# An antibody against a polymerase beta nucleotidyltransferase domain-containing protein

The surface covered on this target, a polymerase beta nucleotidyltransferase domain-containing protein from Spirochaetota, had two parts. One was a glycine-rich loop running into a helix, and the other was an acidic helix end followed by a hydrophobic loop.

Target sequence: MKPKPDALDIGLGPGILQKLNGVFVAYEGIEAVVLYGSRAKGTYHAGSDIDITIKGEGITDSLVGKIGEDLDDLLLPYTFDISSWARIDNAELRGHIERVGIVIYQKS

Starting antibody Fv: VH: QVQLVQSGAEVKKPGASVKVSCKAFGYTFTDLYMHWVRQAPGQGLEWVGWIKTNSGGTKYAQKFQGRVTMTRDTSISTAYMELSRLRSDDTAVYYCARNLYDPDYFGVPVWGQGTMVTVSS VL: DIQMTQSPSSVSASVGDRVTIACRASQDVYIFLNWYQQRPGKAPQLLIYAASRLHSGVPSRFSGSGSGTDFTLTINSLQPEDFATYYCQQDFKAPLTFGGGTKLEIK

Backbone model:
């Protein structure tokens, strides 16, 4: 992951990020959440998806599903694509995330 | 200027259904959300649910689950709320309302004029 | 569901007065708290969003403060047009929930 001096130039203002983090903080197993895709590359448009992968302990498909339901309840105008980092085996995708990924949540 | 115009008042009997329309003007209908909120006479505001105007996806307050259906027709920039199995405590003004699409803006600034639905036995 | 409790339910005041209205959420809503003004027979009108930000066209005599669970709307130097009912509303997460309202009446 690169440092993000301008990471908030992703079309998601501080309020939207606070809503997202309000969901993530409720899950003890989440160590970090990494944004990728068009928003991380700066090629997004207003309606672009929010592509995130979750790093941590016990990030099962069931937990990913529950996190997705909680994000849907935030009343945001976005579609979320949510995955577990540990379960990504596509080398191209992992490479993309490593090159352009932006940490939007970090467990303190 | 963004404006929401709702269908006219309705008088219904218990057990009937009502369908309220809400037409958007002066802005892109694909701002992604339409909320429905009701207000019984002399009472406060109560959220009924929302519809994503681009996809048609919905979420309803638990109290209305199974009785409410929200739809939209993007070709005429119109959202609909249908409430079935009406009872007298559904008597209320029903508002459509929408947010603005802005990554830093929250709140629901645009409201329709309201549609009075009266359910009387 | 997040319950919103407003106080007082009504207040009598005079033109020129300062009025404060409190709103409490049953759980953390962070800054995602809105205030609306509603005149009789009219739809609600947004005054404040994100706890403290003025909606476009709202006079600066309105201000909002708070975060988490405790929020305040303040109206400085009341004008005749400010006599209305005021609602807080959380939009942190569904279902959206409103306070019971505060009716502001002329003394």
């Amino acid at each position: 992951m690169k440092p993000k001096p301008d990471a908030l130039d992703i079309g998601l203002g501080p309020g939207i990020l606070q809503k997202l983090n309000g969901v993530f903080v409720a899950y003890e197993g989440i160590e970090a959440v990494v944004l990728y895709g068009s928003r991380a590359k700066g090629t997004y448009h207003a309606g672009s998806d929010i592509d995130i992968t979750i790093k941590g302990e016990g990030i099962t498909d069931s937990l990913v599903g529950k996190i997705g339901e909680d994000l849907d309840d935030l009343l945001l105008p976005y579609t979320f694509d949510i995955s577990s980092w540990a379960r990504i085996d596509n080398a191209e995708l992992r490479g993309h995330i490593e090159r352009v990924g932006i940490v939007i949540y970090q467990k303190s | 200027q963004v404006q929401l115009v709702q269908s006219g008042a309705e008088v219904k009997k218990p057990g009937a259904s009502v369908k309220v329309s809400c037409k958007a003007f002066g802005y892109t209908f694909t701002d992604l959300y339409m909320h429905w909120v009701r207000q019984a006479p002399g009472q406060g505001l109560e959220w009924v649910g929302w519809i994503k105007t681009n996809s048609g996806g919905t979420k309803y307050a638990q109290k209305f689950q199974g009785r409410v259906t929200m739809t939209r027709d993007t070709s005429i920039s119109t959202a609909y709320m249908e409430l079935s199995r009406l009872r007298s405590d559904d008597t209320a003004v029903y508002y459509c309302a929408r947010n603005l699409y802005d990554p830093d803006y929250f709140g629901v600034p645009v409201w329709g004029q309201g549609t009075m639905v009266t359910v009387s036995s | 569901d997040i319950q919103m409790t407003q106080s007082p339910s009504s207040v009598s005041a005079s033109v020129g007065d300062r009025v404060t209205i409190a709103c409490r959420a049953s759980q953390d809503v962070y800054i995602f708290l809105n205030w609306y003004q509603q005149r009789p027979g009219k739809a609600p009108q947004l005054l404040i969003y994100a706890a403290s930000r003025l909606h476009s066209g709202v006079p600066s005599r309105f201000s909002g403060s708070g975060s988490g669970t405790d929020f305040t709307l303040t109206i400085n130097s009341l004008q005749p047009e400010d006599f209305a009912t005021y609602y807080c509303q959380q939009d942190f997460k569904a279902p959206l929930t409103f306070g019971g309202g505060t009716k502001l009446e002329i003394k």

All structures and outcomes here were computed predictions, untested by experiment. Binder residues carry H: or L: for the heavy or light chain, target residues have no prefix, and numbering is sequential along each chain. Each design was built on the template, meaning the best design so far.

## The hydrophobic loop and the neighboring helix

Model output for L:I31Q with L:A94Y indicated impaired binding. L:Q31 gained a hydrogen bond to Q18, and L:Y94 added contacts with L74 and the L76 backbone. However, H:Y33 stopped packing against L75 and L76, and L:F92 lost its backbone hydrogen bond to K19. The new contacts may have displaced more valuable ones.

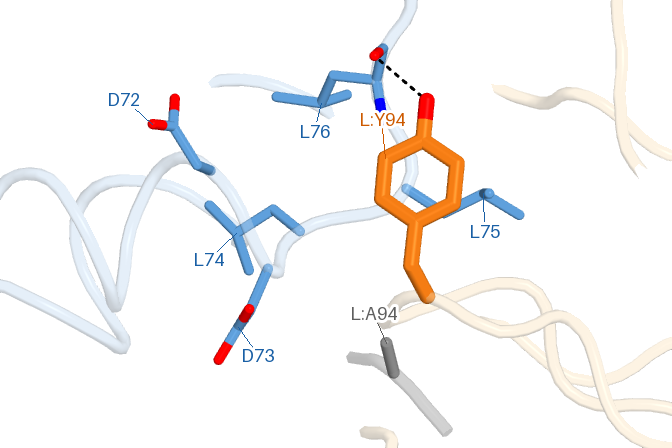
L:A94Y beside target residues D72 to L76, with the old side chain gray, the new one orange and the target's residues blue. In every panel, a dashed line is a polar contact in that particular model; only those that persist from model to model count as bonds in the text.

With H:Y33V and L:F32I, the binder was predicted to bind less tightly. H:Y33 had covered L75 to P77 and hydrogen-bonded to the L76 backbone, whereas valine reached only P77. L:F32 had spanned G15, Q18 and K19, whereas isoleucine kept only K19. Hydrophobicity without a ring's reach seemed insufficient.

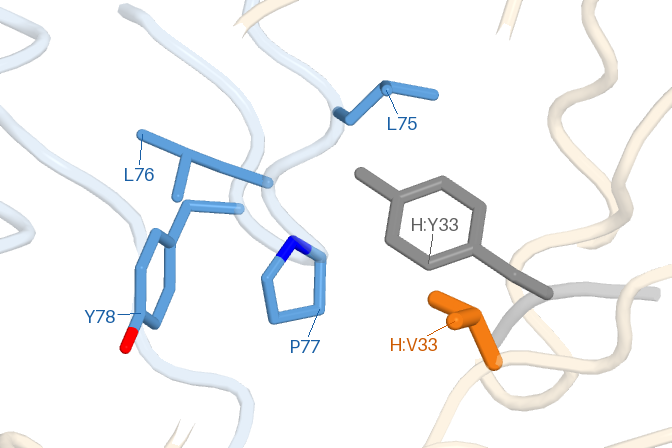
H:Y33V with target residues L75 to Y78.

In the L:Y30D and L:K93T variant, predicted recognition was far poorer. The original residues had rested against G22 and D73, respectively. The variant could not be placed reliably, so its contacts offered no explanation.

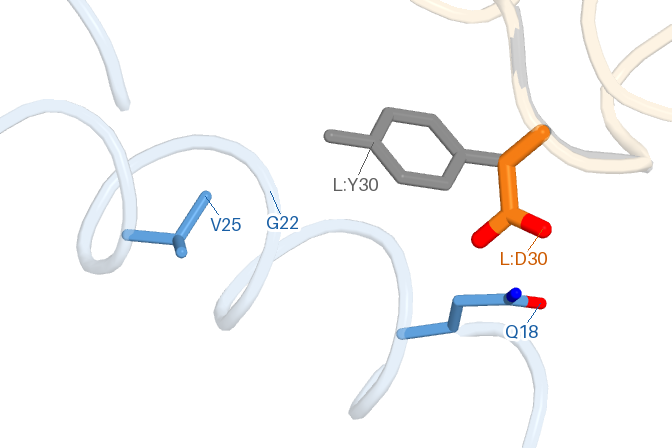
L:Y30D, laid onto the template's pose, near target Q18, G22 and V25.

Modelling L:Y30F with L:F32V gave weaker binding. L:F30 still met G22, but L:V32 gave up G15 and Q18, and the L:F92 backbone bond to K19 disappeared. Gains elsewhere apparently did not compensate, and the starting design remained the template.

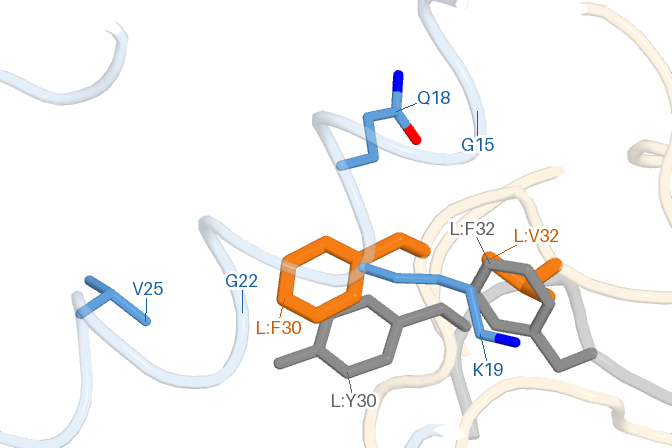
L:F32V and L:Y30F with target G15, Q18, K19, G22 and V25.

## The glycine-rich loop and the acidic helix end

With H:N99Y and H:Y105N, the binder was expected to bind more tightly, and this design became the template. H:Y105 had made no steady contact, but asparagine hydrogen-bonded to the G13 backbone and nestled against G13 and I16. A small amide suits the backbone that glycine leaves exposed. The pose shifted, adding a backbone bond between H:D104 and G15 and bringing H:F106 onto P14 and H:H35 onto L75. Position H:99 had no steady contact before or after, though it may have contributed indirectly.

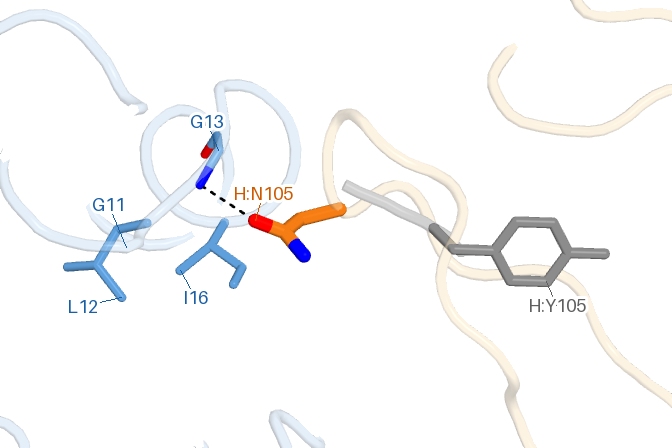
H:Y105N beside target G11, L12, G13 and I16.

In the L:K93R variant, computed recognition was better, and the substitution was carried forward. Arginine lay against D73 just as lysine had, while L:I31 eased away from Q18. Arginine's broader charged group might suit this acidic patch, but no new contact explained the gain.

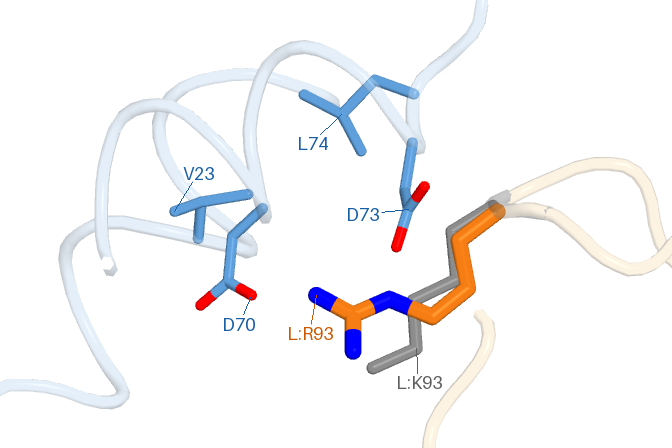
L:K93R with target V23, D70, D73 and L74.

## The helix face around K19

Model output for H:D104F with L:F92T showed greatly impaired binding. L:F92 had bridged both parts of the site through K19, G22 and L74, while threonine only grazed the surface. H:F104 lost the aspartate's contact with P14 and backbone bond to G15, and the neighboring H:N105 lost its bond to G13. Either substitution could have been costly.

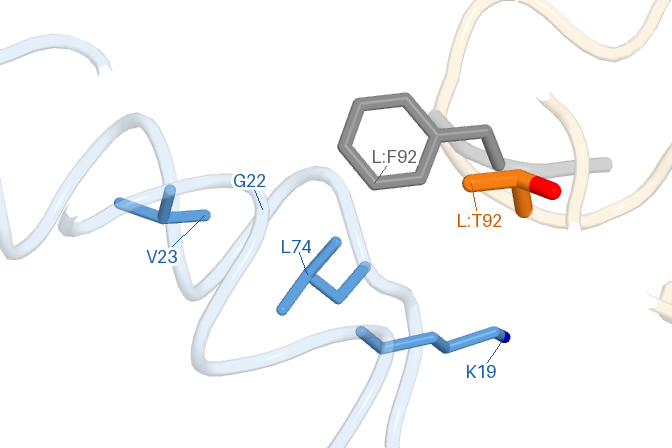
L:F92T with target K19, G22, V23 and L74.

With L:F32V alone, the binder was predicted to hold far less tightly. The ring had covered G15, Q18 and K19, and without it no dependable pose emerged. This design isolated L:F32, suggesting that a short branched side chain could not replace a flat ring along the helix.

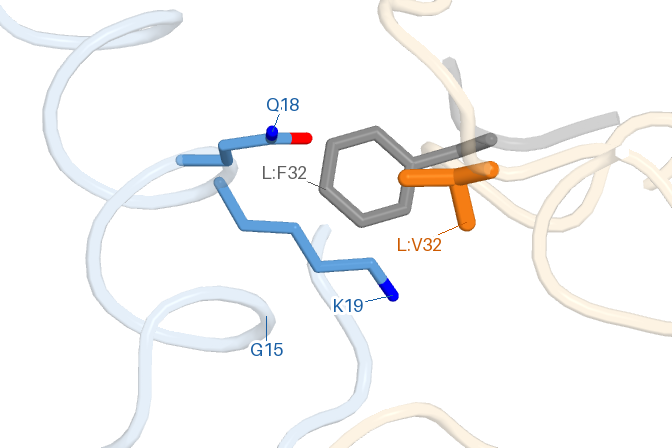
L:F32V with target G15, Q18 and K19.

## The heavy-chain loops and the light-chain rim

In the H:Y33D and H:Y101G variant, modelled recognition was poorer. In the template, H:Y33 touched L75 and bonded to the D72 backbone; aspartate, a poor chemical match for hydrophobic and acidic neighbors, made no lasting contact. H:G101 bonded to the L75 backbone through its own backbone but lost the tyrosine's packing against P77.

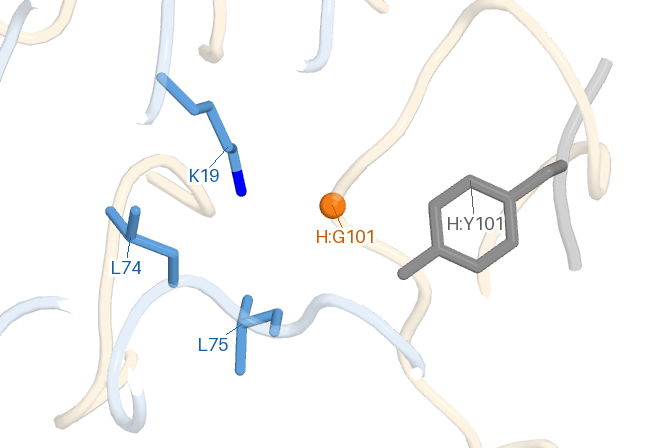
H:Y101G near target K19, L74 and L75, with the old binder laid onto the new pose.

Modelling H:Y101M with L:Y30F gave improved binding, and both entered the template. The flexible methionine traded the tyrosine's contacts at L75 and P77 for hydrophobic packing against I16. L:F30 lost a hydrogen bond to the G22 backbone but covered V25 as well as G22. Better nonpolar fit plausibly helped, although the credit could not be divided.

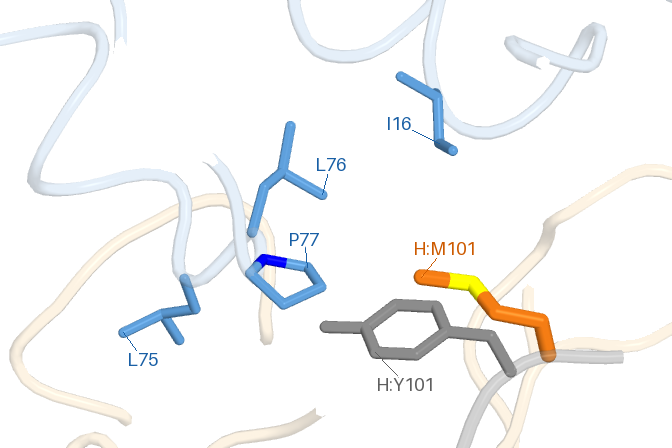
H:Y101M with target I16, L75, L76 and P77.

With H:N105I, the binder was expected to bind much less tightly. Isoleucine resembles asparagine in size, but its side chain cannot hydrogen-bond. The bond to G13 vanished along with the packing against G13 and I16, and H:D104 left P14. The amide therefore seemed to anchor this loop.

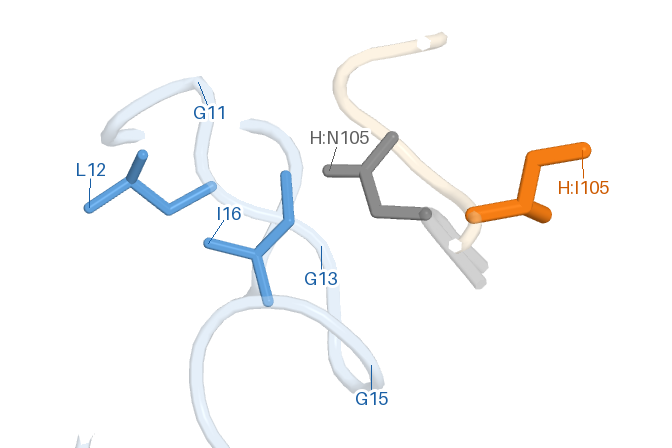
H:N105I with target G11, L12, G13, G15 and I16.

In the H:F106S and L:F30Q variant, predicted recognition was much poorer. H:F106 had covered P14 and G15, and L:F30 had covered G22 and V25. Replacing both rings with polar groups left no trustworthy pose, perhaps because hydrophobic contact was removed at both ends of the helix.

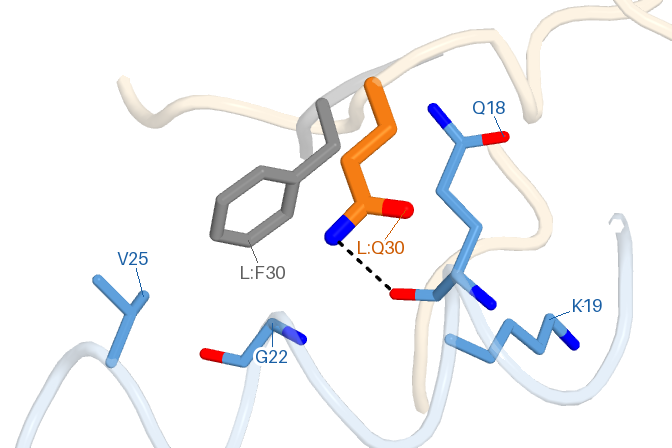
L:F30Q with target Q18, K19, G22 and V25.

Model output for H:D31S with H:M101G pointed to sharply impaired binding. Neither new residue held a steady contact. H:D31 had only brushed P77, so losing the methionine against I16 was the likelier cause, possibly compounded by glycine's flexibility.

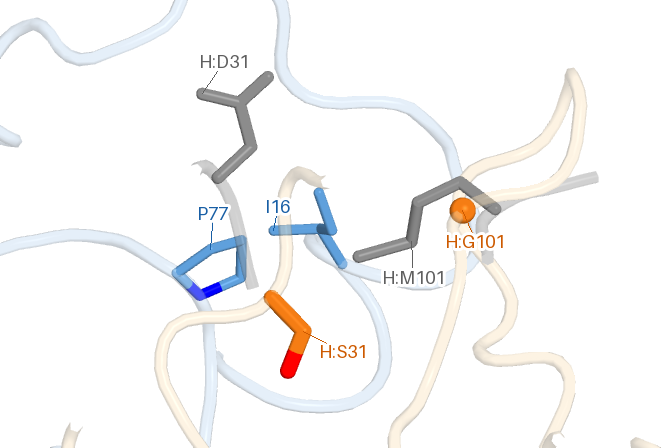
H:M101G and H:D31S with target I16 and P77.

## The junction of K19, L74 and L75

With L:L96K, the binder was predicted to bind about as tightly, and the template kept leucine. Lysine preserved the packing against L75, presumably through its hydrocarbon stem. Its charge came close to K19, but new salt bridges from L:D91 to K19 and L:R93 to D70 may have offset the repulsion.

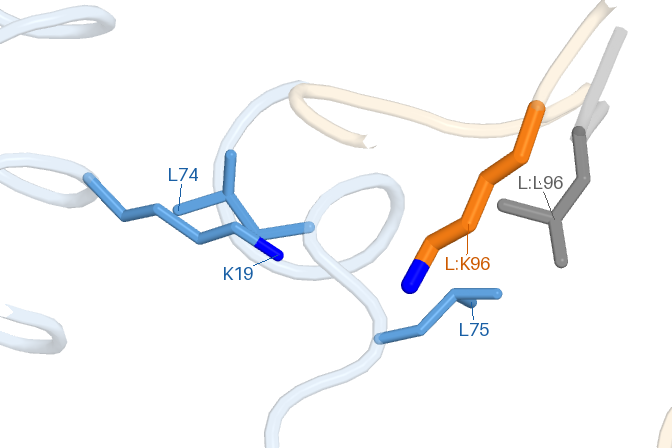
L:L96K with target K19, L74 and L75.

In the H:K59H and L:F92E variant, computed recognition was far poorer. H:K59 had formed a salt bridge with D73, and L:F92 had lain across K19, G22 and L74. Mostly neutral histidine and charged glutamate seemed ill suited to those respective roles, but the pose was too uncertain to confirm this.

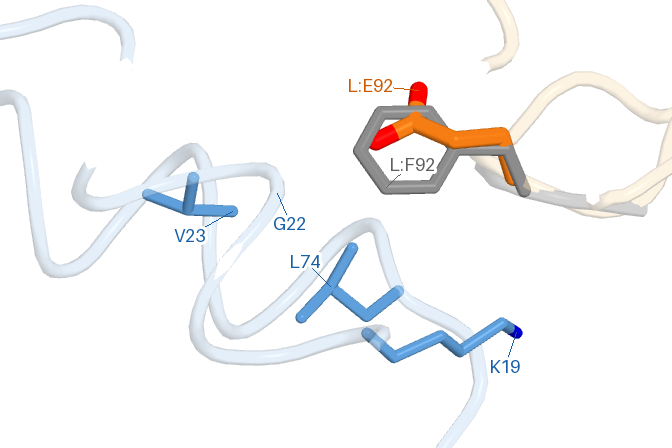
L:F92E, laid onto the template's pose, near target K19, G22, V23 and L74.

Modelling L:I31L with L:F92S gave much weaker binding. Position L:31 skimmed Q18 with either side chain, whereas L:S92 lost the ring's packing and the backbone bond to K19. This suggested serine as the main cause, though it was not tested alone.

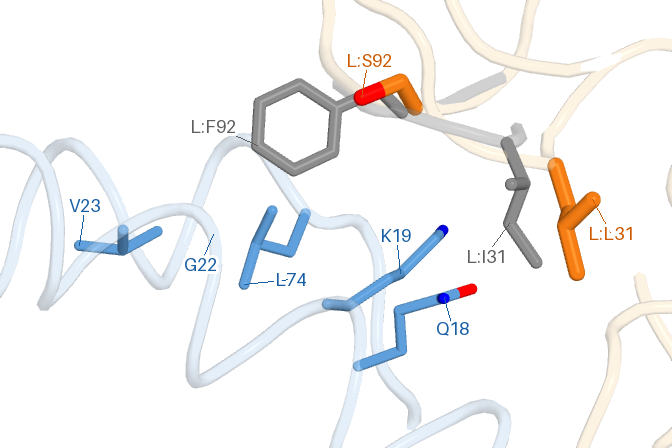
L:F92S and L:I31L with target Q18, K19, G22, V23 and L74.

## The whole interface

The best design combined H:N99Y, H:Y101M, H:Y105N, L:Y30F and L:K93R. It was predicted to bind far better than the starting antibody, with a confidently modelled interface.

Final sequence: VH: QVQLVQSGAEVKKPGASVKVSCKAFGYTFTDLYMHWVRQAPGQGLEWVGWIKTNSGGTKYAQKFQGRVTMTRDTSISTAYMELSRLRSDDTAVYYCARYLMDPDNFGVPVWGQGTMVTVSS VL: DIQMTQSPSSVSASVGDRVTIACRASQDVFIFLNWYQQRPGKAPQLLIYAASRLHSGVPSRFSGSGSGTDFTLTINSLQPEDFATYYCQQDFRAPLTFGGGTKLEIK

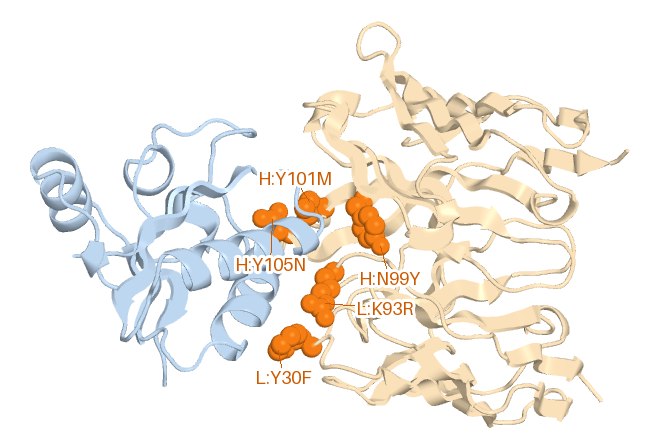
The final complex, with the target pale blue, the binder pale orange and the substituted side chains as orange spheres.

Along the helix, the predictions favored aromatic rings: H:F106 over P14 and G15, L:F32 against Q18 and K19, L:F30 over G22 and V25, and L:F92 bridging to L74. Around the glycine-rich loop, they favored a small hydrogen-bonding amide at H:105, a flexible hydrophobic side chain at H:101, and an intact backbone bond from H:D104 to G15.

The preferred models surrounded L75 to P77 with H:L32, H:Y33, H:H35, H:W50, L:L96 and the small L:A94, and met D73 with positive side chains at H:59 and L:93. The clearest substitutions to avoid, each tested alone, were L:F32V and H:N105I. Paired substitutions also argued against glycine at H:101 and against trading the rings at H:33, H:106, L:30 or L:92 for small or polar side chains.